# Reshaping a helical minibinder against a Poribacteria nucleotidyltransferase domain

The starting design was a 72-residue helical minibinder, set against a nucleotidyltransferase domain-containing protein from a Poribacteria bacterium. All structures and binding outcomes described here were predicted by computation, and none was measured.

Target sequence: MGETMVTPEKAIKTLLRRHEHQQKMARQRAEKAWESLPKLARILSDNYGAERVILFGSLAREEFRINSDIDLAVSGMPTENYFKALGHLLMESLYSCDLVAIEDAPDLLRQRIEEDGVILYDGERDRIN

Starting binder: MAEKSLEELAKEAAKKDPDAEARYMAVEFLLDNPDASDEKIEQRFSRDPKALEFARKLARKFRRARRRRRRR

Predicted structure:
């Protein structure tokens, strides 16, 4: 330990390697989260009647971290389905999920969904097709 | 074609994630007891730390959603 020169440059290099590894892990996690989104959107639309499904939050902003939730917003989903839908998502996803009915969202949250949102499902578009 | 029950969904999820049964039990309990207090949750899951953790987190999500709906 003492014989192997512990230089500032060597210590910095070790820290940079660890930082790069953590960034790689976060990117891999985000990629897997993105791959799961079509399944989650189909659950919300097919099983619970959502007319639109929108991704928002850190995954949509490309800031997804190890502890981040997948944040999903829905519109047009029957109110009585909300808690069952959230439960179903949590059983199907390896990642913690949060679910927001846009009709119930405070104005500030609705604005963020509009600004950051990525449409995953739109029943009007599917009906046309 | 037939709508899957929460039990069937939990069995399928357990194949993917060893903690899925704990999540299933927490979800089922809170769907049956949506206004459960923290004390009731602790009593139900006192011997299953993973289910307790999931139930506490889920209860907080449910309370936030109900608060959003009650905006009066």
């Amino acid at each position: 330990m003492g014989e192997t020169m512990v230089t500032p440059e060597k210590a910095i290099k070790t820290l940079l390697r660890r930082h790069e590894h953590q960034q790689k892990m976060a990117r891999q996690r985000a990629e897997k989260a993105w791959e799961s989104l079509p399944k989650l959107a189909r659950i919300l639309s097919d099983n619970y009647g959502a007319e639109r499904v929108i991704l928002f939050g850190s995954l949509a902003r490309e800031e997804f971290r190890i502890n981040s939730d997948i944040d999903l917003a829905v519109s047009g989903m029957p109110t009585e389905n909300y808690f069952k839908a959230l439960g179903h998502l949590l059983m199907e996803s390896l990642y913690s999920c949060d679910l927001v009915a846009i009709e119930d969202a405070p104005d500030l949250l609705r604005q963020r969904i509009e600004e950051d949102g990525v449409i995953l499902y739109d029943g009007e578009r599917d009906r046309i097709n | 074609m037939a709508e899957k029950s929460l039990e069937e969904l939990a069995k399928e999820a357990a194949k993917k994630d060893p903690d899925a049964e704990a999540r299933y039990m927490a979800v089922e309990f809170l769907l049956d007891n949506p206004d459960a207090s923290d004390e009731k949750i602790e009593q139900r899951f006192s011997r299953d730390p993973k289910a307790l953790e999931f139930a506490r987190k889920l209860a907080r999500k449910f309370r936030r959603a109900r608060r959003r709906r009650r905006r009066r």

The binder lay across the target helix bearing Y82, F83, L86 and M91. Its first two helices, and the loop between them, covered target F83 through L94. Its fourth helix ran past target L86, F83 and Y82, forming salt bridges with target D69, D98 and D104. Each round mutated the best design so far, called the parent sequence, and was compared with it.

## The first loop and the fourth helix

Round 1 combined K16E, D17N and R71Y. Binder K16 sat near the like-charged target K39, D17 packed on target L94, and R71 grazed target P106. The calculation was essentially indifferent, and the parent sequence stayed. N17 hydrogen-bonded to the target M91 backbone, but E16 only brushed target K39 and Y71 found no lasting partner. Small packing losses elsewhere may have offset any gain.

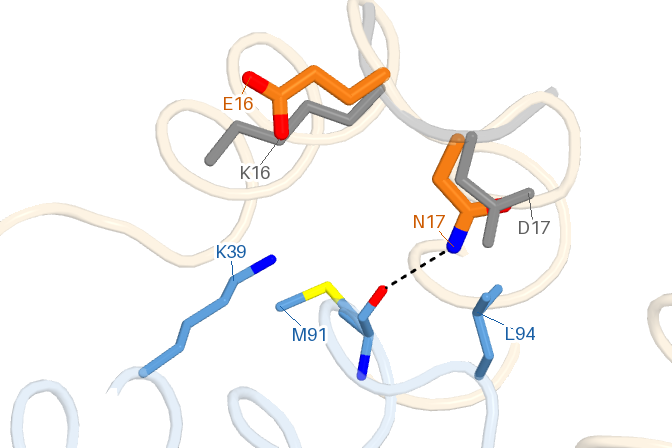
D17N and K16E near target K39, M91 and L94, with the old binder overlaid on the new pose, old side chains gray, new ones orange and target residues blue. Each close-up shows one of several predicted models, with close polar atoms joined by dashes; the text follows the consensus of the predictions, so the two can differ.

Round 2 introduced A13Y, K61E and R66V. Binder A13 and R66 lightly touched target M91 and F83, respectively. K61 formed a salt bridge with target D69, packed on L86 and hydrogen-bonded to the C97 backbone. The variant was disfavored by the calculation and could not be placed reliably. Putting a carboxylate beside target D69 was a plausible cause, though the other mutations may have contributed.

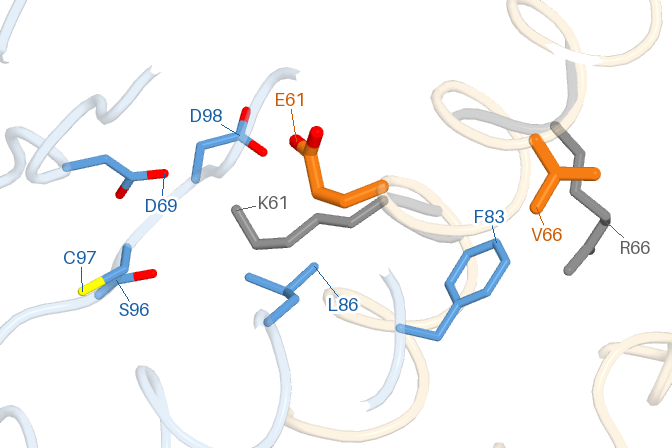
K61E and R66V near target D69, F83, L86 and S96 to D98, with the variant overlaid on the earlier pose.

Round 3 made one mutation, R68W, late in the fourth helix, where the arginine packed on target D104 and P106. It was strongly favored by the calculation and became the parent sequence. W68 kept those partners and added target V100, A105 and L109. A broad, rigid indole probably covered this mostly nonpolar patch better than a flexible, charged side chain could. Binder L58 also gained packing on target L90, and K61 on target D98.

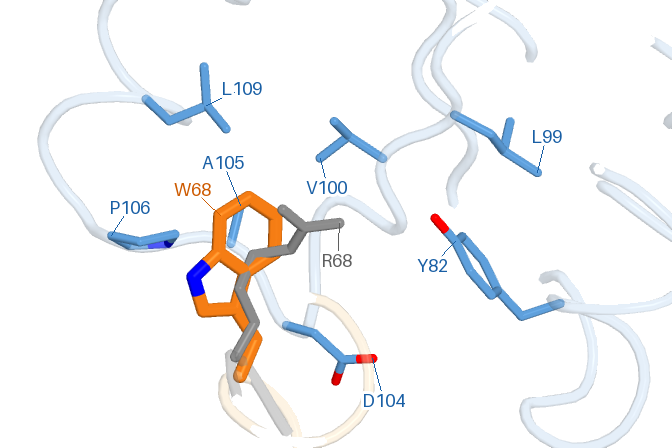
R68W among target Y82, L99, V100, D104, A105, P106 and L109.

## Around target F83, L86 and P106

Round 4 brought E28D, F62L and R66A. Binder E28 had no persistent contact, F62 packed on target F83 and L86, and R66 now rested on target F83. The calculation disfavored this set. L62 held target F83 but lost L86, while A66 and D28 had no steady partners. The shorter side chains at 62 and 66 likely left the hydrophobic face of the target helix less well covered.

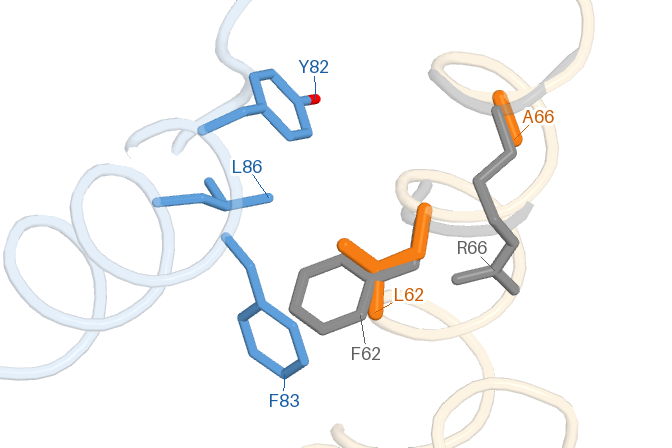
F62L and R66A beside target Y82, F83 and L86.

Round 5 tried L31M, D35K and W68R. Binder L31 packed on target F83, the loop residue D35 made no regular contact, and W68 covered the patch around target P106. This variant was strongly disfavored, with no dependable binding pose. Undoing the tryptophan's gain was the likeliest explanation, so little could be learned about the other two positions.

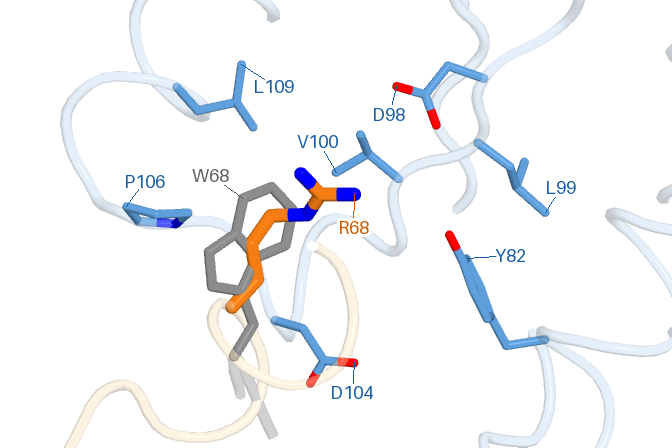
W68R with target Y82, D98, L99, V100, D104, P106 and L109.

In round 6, K61R, F62L and W68R altered the lysine paired with target D69, the phenylalanine on target F83 and L86, and the tryptophan on target P106. The calculation disfavored them by a wide margin, and the placement became uncertain. Removing two aromatic contacts at once could have accounted for this, whatever the arginine at 61 did.

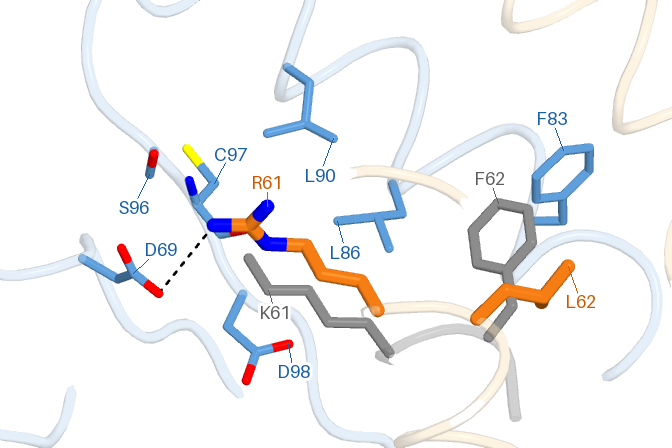
K61R and F62L near target D69, F83, L86, L90 and S96 to D98.

Round 7 joined L58Y to K61R and W68R. Binder L58 packed on target L86 and L90, while K61 and W68 held the target D69 and P106 sites. The result was heavily disfavored. In a shifted pose, Y58 kept only target L86, and R68 packed and formed a salt bridge with target D104. R61 left target D69 for Y82, D98 and the L99 backbone, and binder R64 lost its bridge to target D98. The new polar contacts apparently could not replace the lost nonpolar packing.

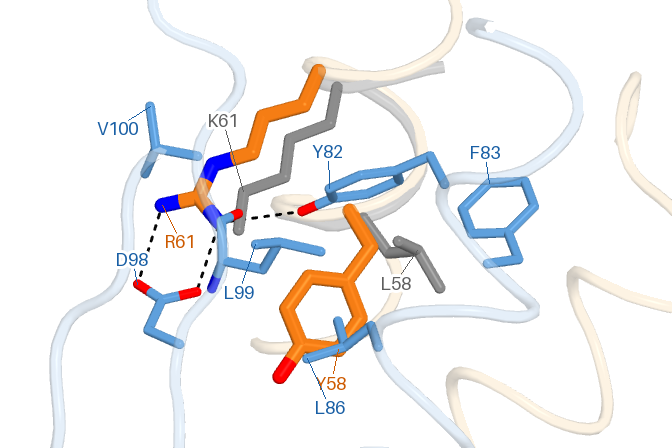
K61R and L58Y near target Y82, F83, L86 and D98 to V100, with the old binder overlaid on the new pose.

## The first loop and target L90

Round 8 tested D17N alone, at a loop position with no stable target contact in this parent sequence. It was neither favored nor disfavored, and was not kept. N17 found no steady partner either. Binder R23 gained a hydrogen bond to the target S93 backbone while F54 lost target L90, perhaps an even trade.

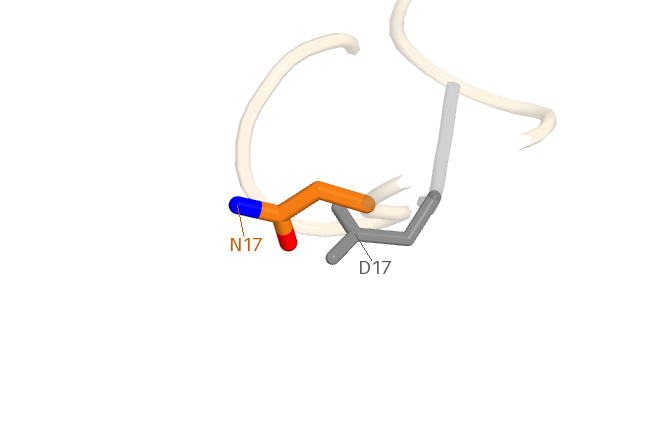
D17N, with no target residue close enough to be drawn.

Round 9 made the single mutation F54Y, where the binder's phenylalanine packed on target L90. The calculation showed no real preference, and the parent sequence stood. Y54 no longer held that contact, suggesting that the packing mattered little in this setting.

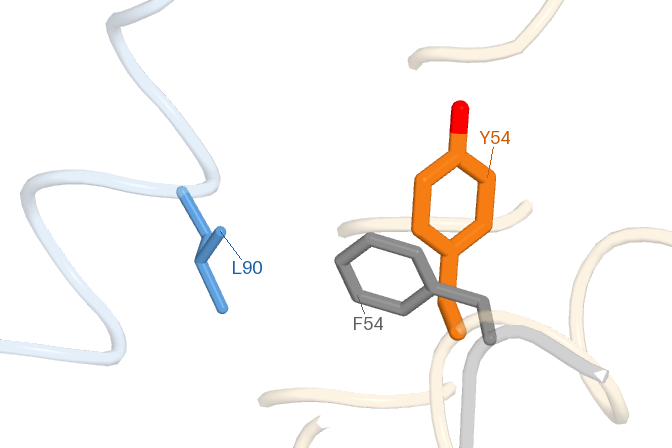
F54Y beside target L90.

## The fourth helix, from target T79 to L99

Round 10 comprised Y24E, A65D and R69K. Binder Y24 packed on target M91, A65 on target Y82, and R69 on target T79 while forming a salt bridge with D104. The combination was disfavored. E24 still lay on target M91, and D65 packed on target Y82 and F83 but approached the like-charged D104. K69 hydrogen-bonded to the target T79 backbone and packed on T79 and D104, without the salt bridge. Carboxylates against nonpolar side chains and near another acid probably outweighed new polar contacts from binder R64 and R72.

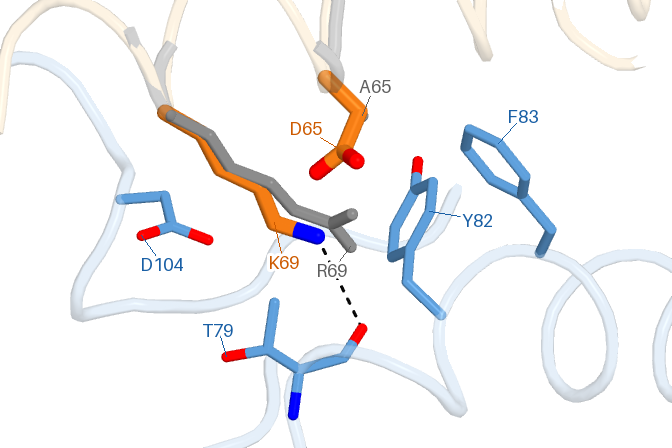
R69K and A65D near target T79, Y82, F83 and D104.

Round 11 applied L58Y, F62R and A65G to the binder residues lying on target L86 and L90, F83 and L86, and Y82, respectively. The calculation strongly disfavored the variant and gave no trustworthy pose. A charge on the hydrophobic face, a helix-weakening glycine and a bulkier ring at 58 were all possible causes.

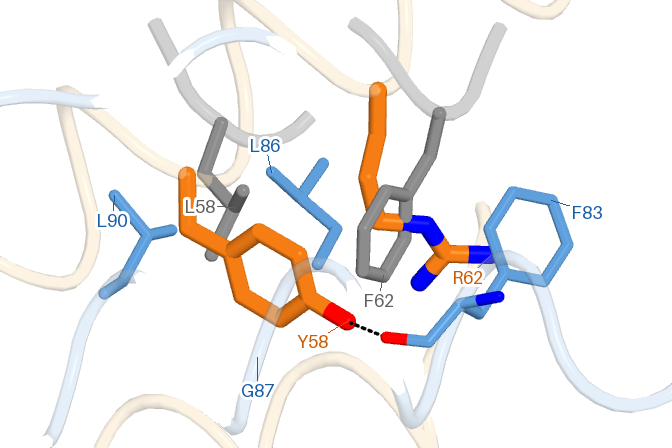
L58Y and F62R by target F83, L86, G87 and L90.

Round 12 combined D48F and R56K, both at binder positions without steady target contacts, with W68R on the patch from target V100 to L109. It was sharply disfavored. R68 packed only on target P106, and F48 and K56 remained unengaged. This came close to reversing round 3 and reinforced the inference that the indole's broad coverage mattered.

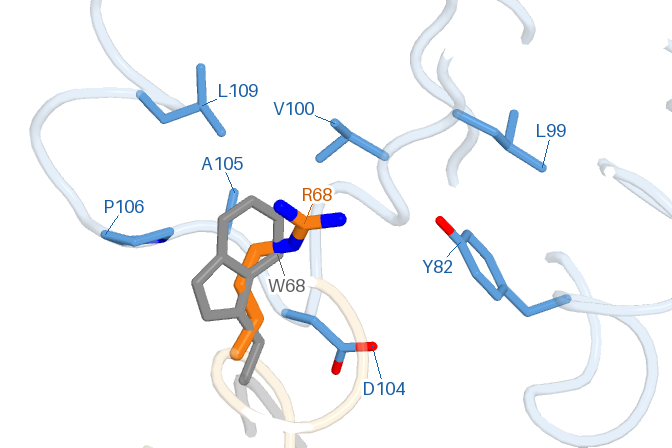
W68R against target Y82, L99, V100, D104, A105, P106 and L109.

Round 13 introduced K15Q, F62M and R64V. Binder K15 had no regular partner, F62 lay on target F83 and L86, and R64 formed a salt bridge with target D98 and hydrogen-bonded to the L99 backbone. These mutations were strongly disfavored, leaving the pose unresolved. Valine could make neither of arginine's polar contacts, and methionine lacked a flat ring, so either loss might have been responsible.

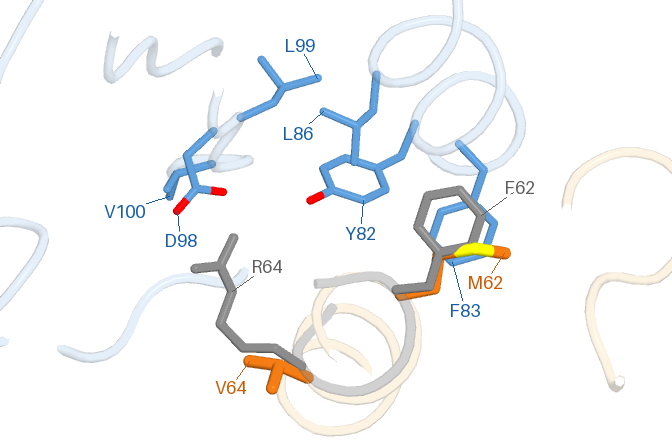
F62M and R64V near target Y82, F83, L86 and D98 to V100.

## The target M91 end and the binder's tail

Round 14 brought together A13I, D17N and F54Y. Binder A13 and D17 had no steady contacts, and F54 packed on target L90. The set was favored by the calculation and became the parent sequence. I13 packed on target M91, N17 hydrogen-bonded to the backbone of target M91, E92 and S93, and Y54 kept target L90. Binder R23 added hydrogen bonds to the target S93 and L94 backbone, and R72 a salt bridge with target D104.

Because D17N and F54Y had each been neutral alone, the gain seemed to need either A13I or the combination. Isoleucine may have steadied this end enough for the asparagine's amide to donate hydrogen bonds to the carbonyls ending the target helix, which a charged aspartate side chain could not do.

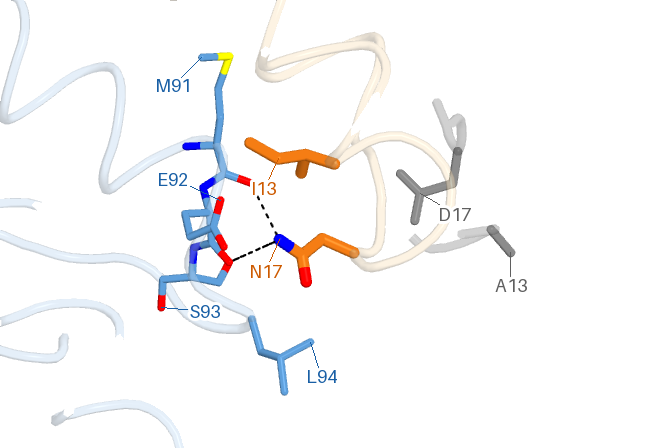
D17N and A13I near target M91, E92, S93 and L94, with the old binder overlaid on the new pose.

Round 15 tried L6F, F62W and R69Y. Binder L6 had no consistent contact, and F62 packed on target F83 and L86. R69 packed on target T79, hydrogen-bonded to its backbone and formed a salt bridge with D104. The calculation disfavored this variant heavily, and no credible pose emerged. Tyrosine could not keep the salt bridge, and tryptophan may have been too large at 62.

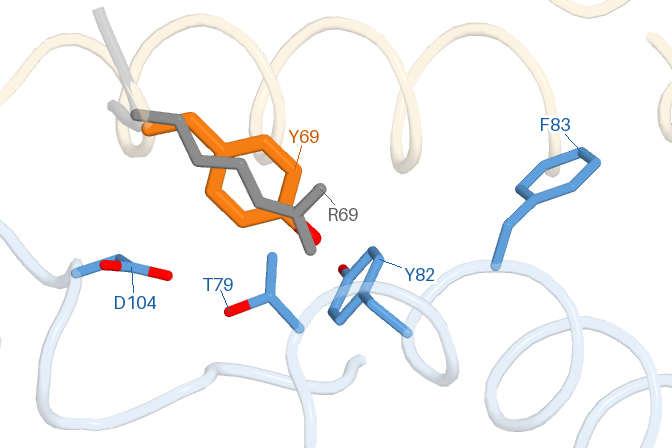
R69Y near target T79, Y82, F83 and D104.

Round 16 made R44E, R66L and R71Q. Binder R44, in the third helix, had no steady contact, R66 packed on target F83, and R71 on target P106. The calculation favored the set, which was carried forward as the parent sequence. L66 stayed on target F83, while E44 and Q71 had no lasting partners. Binder P34 also reached target F83, and L9 reached target M91. Leucine plausibly suited the aromatic ring better than arginine, with more reach than the alanine or valine tried earlier, but its effect could not be separated from the overall drop in positive charge.

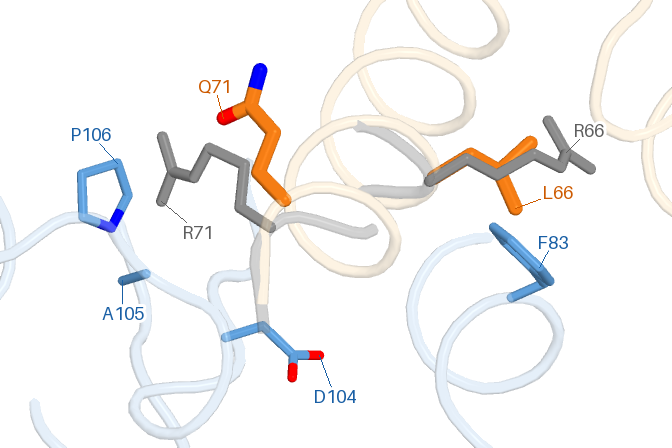
R71Q and R66L near target F83, D104, A105 and P106.

Round 17 combined R23W, K61A and R72Q. Binder R23 hydrogen-bonded to the target L90 and S93 backbone and packed on M91. K61 engaged target D69, L86, C97 and D98, while R72 only skimmed target E103 and D104. The variant was strongly disfavored and had no reliable placement. Losing the polar contacts at 23 and 61 together was the probable reason.

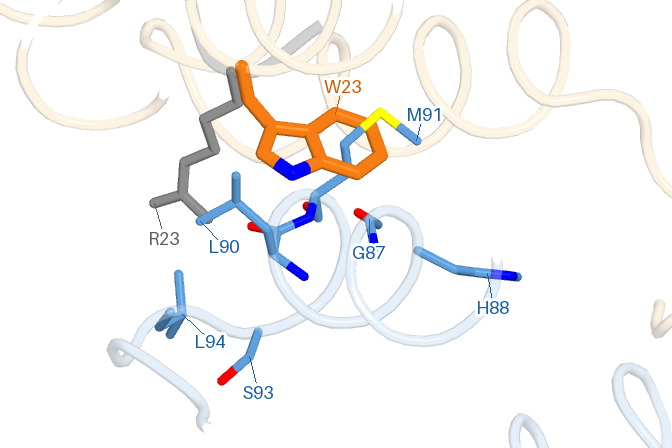
R23W near target G87, H88, L90, M91, S93 and L94, with the variant overlaid on the earlier pose.

## The whole interface

The best design came from round 16 and carried A13I, D17N, R44E, F54Y, R66L, R68W and R71Q. It was strongly favored over the start by the calculation, and its interface was predicted with confidence.

Final binder: MAEKSLEELAKEIAKKNPDAEARYMAVEFLLDNPDASDEKIEQEFSRDPKALEYARKLARKFRRALRWRRQR

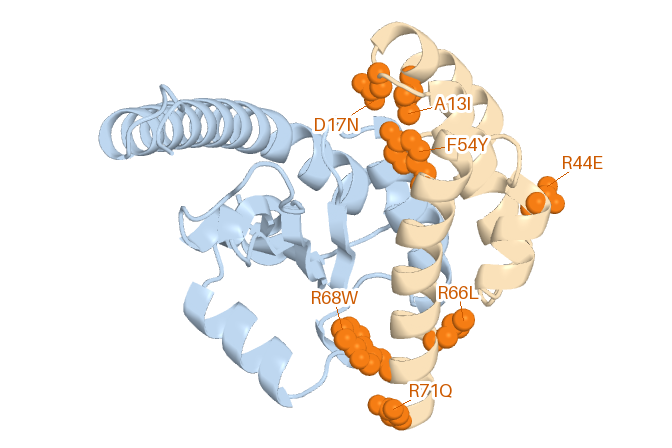
The final complex, with the target pale blue, the binder pale orange and the side chains that differ from the start as orange spheres.

Above all, the predictions favored tryptophan at binder position 68, spread over target V100, D104, A105, P106 and L109. This was the only gain isolated by a single mutation, and every return to arginine was strongly disfavored.

Along the target helix, they favored nonpolar side chains of fitting size: binder L58 and F62 on target L86, F62 and L66 on target F83, and A65 on target Y82. Every variant that replaced F62 was disfavored, although each carried other mutations. Around target M91, the favored arrangement paired packing by binder I13 with backbone hydrogen bonds from N17 and R23.

The predictions also favored keeping binder K61, R64 and R69 opposite target D69, D98 and D104, respectively. They argued against acids near those aspartates, charges on the hydrophobic face, and extra bulk at binder positions 58 and 62, though these cautions all rested on combined mutations.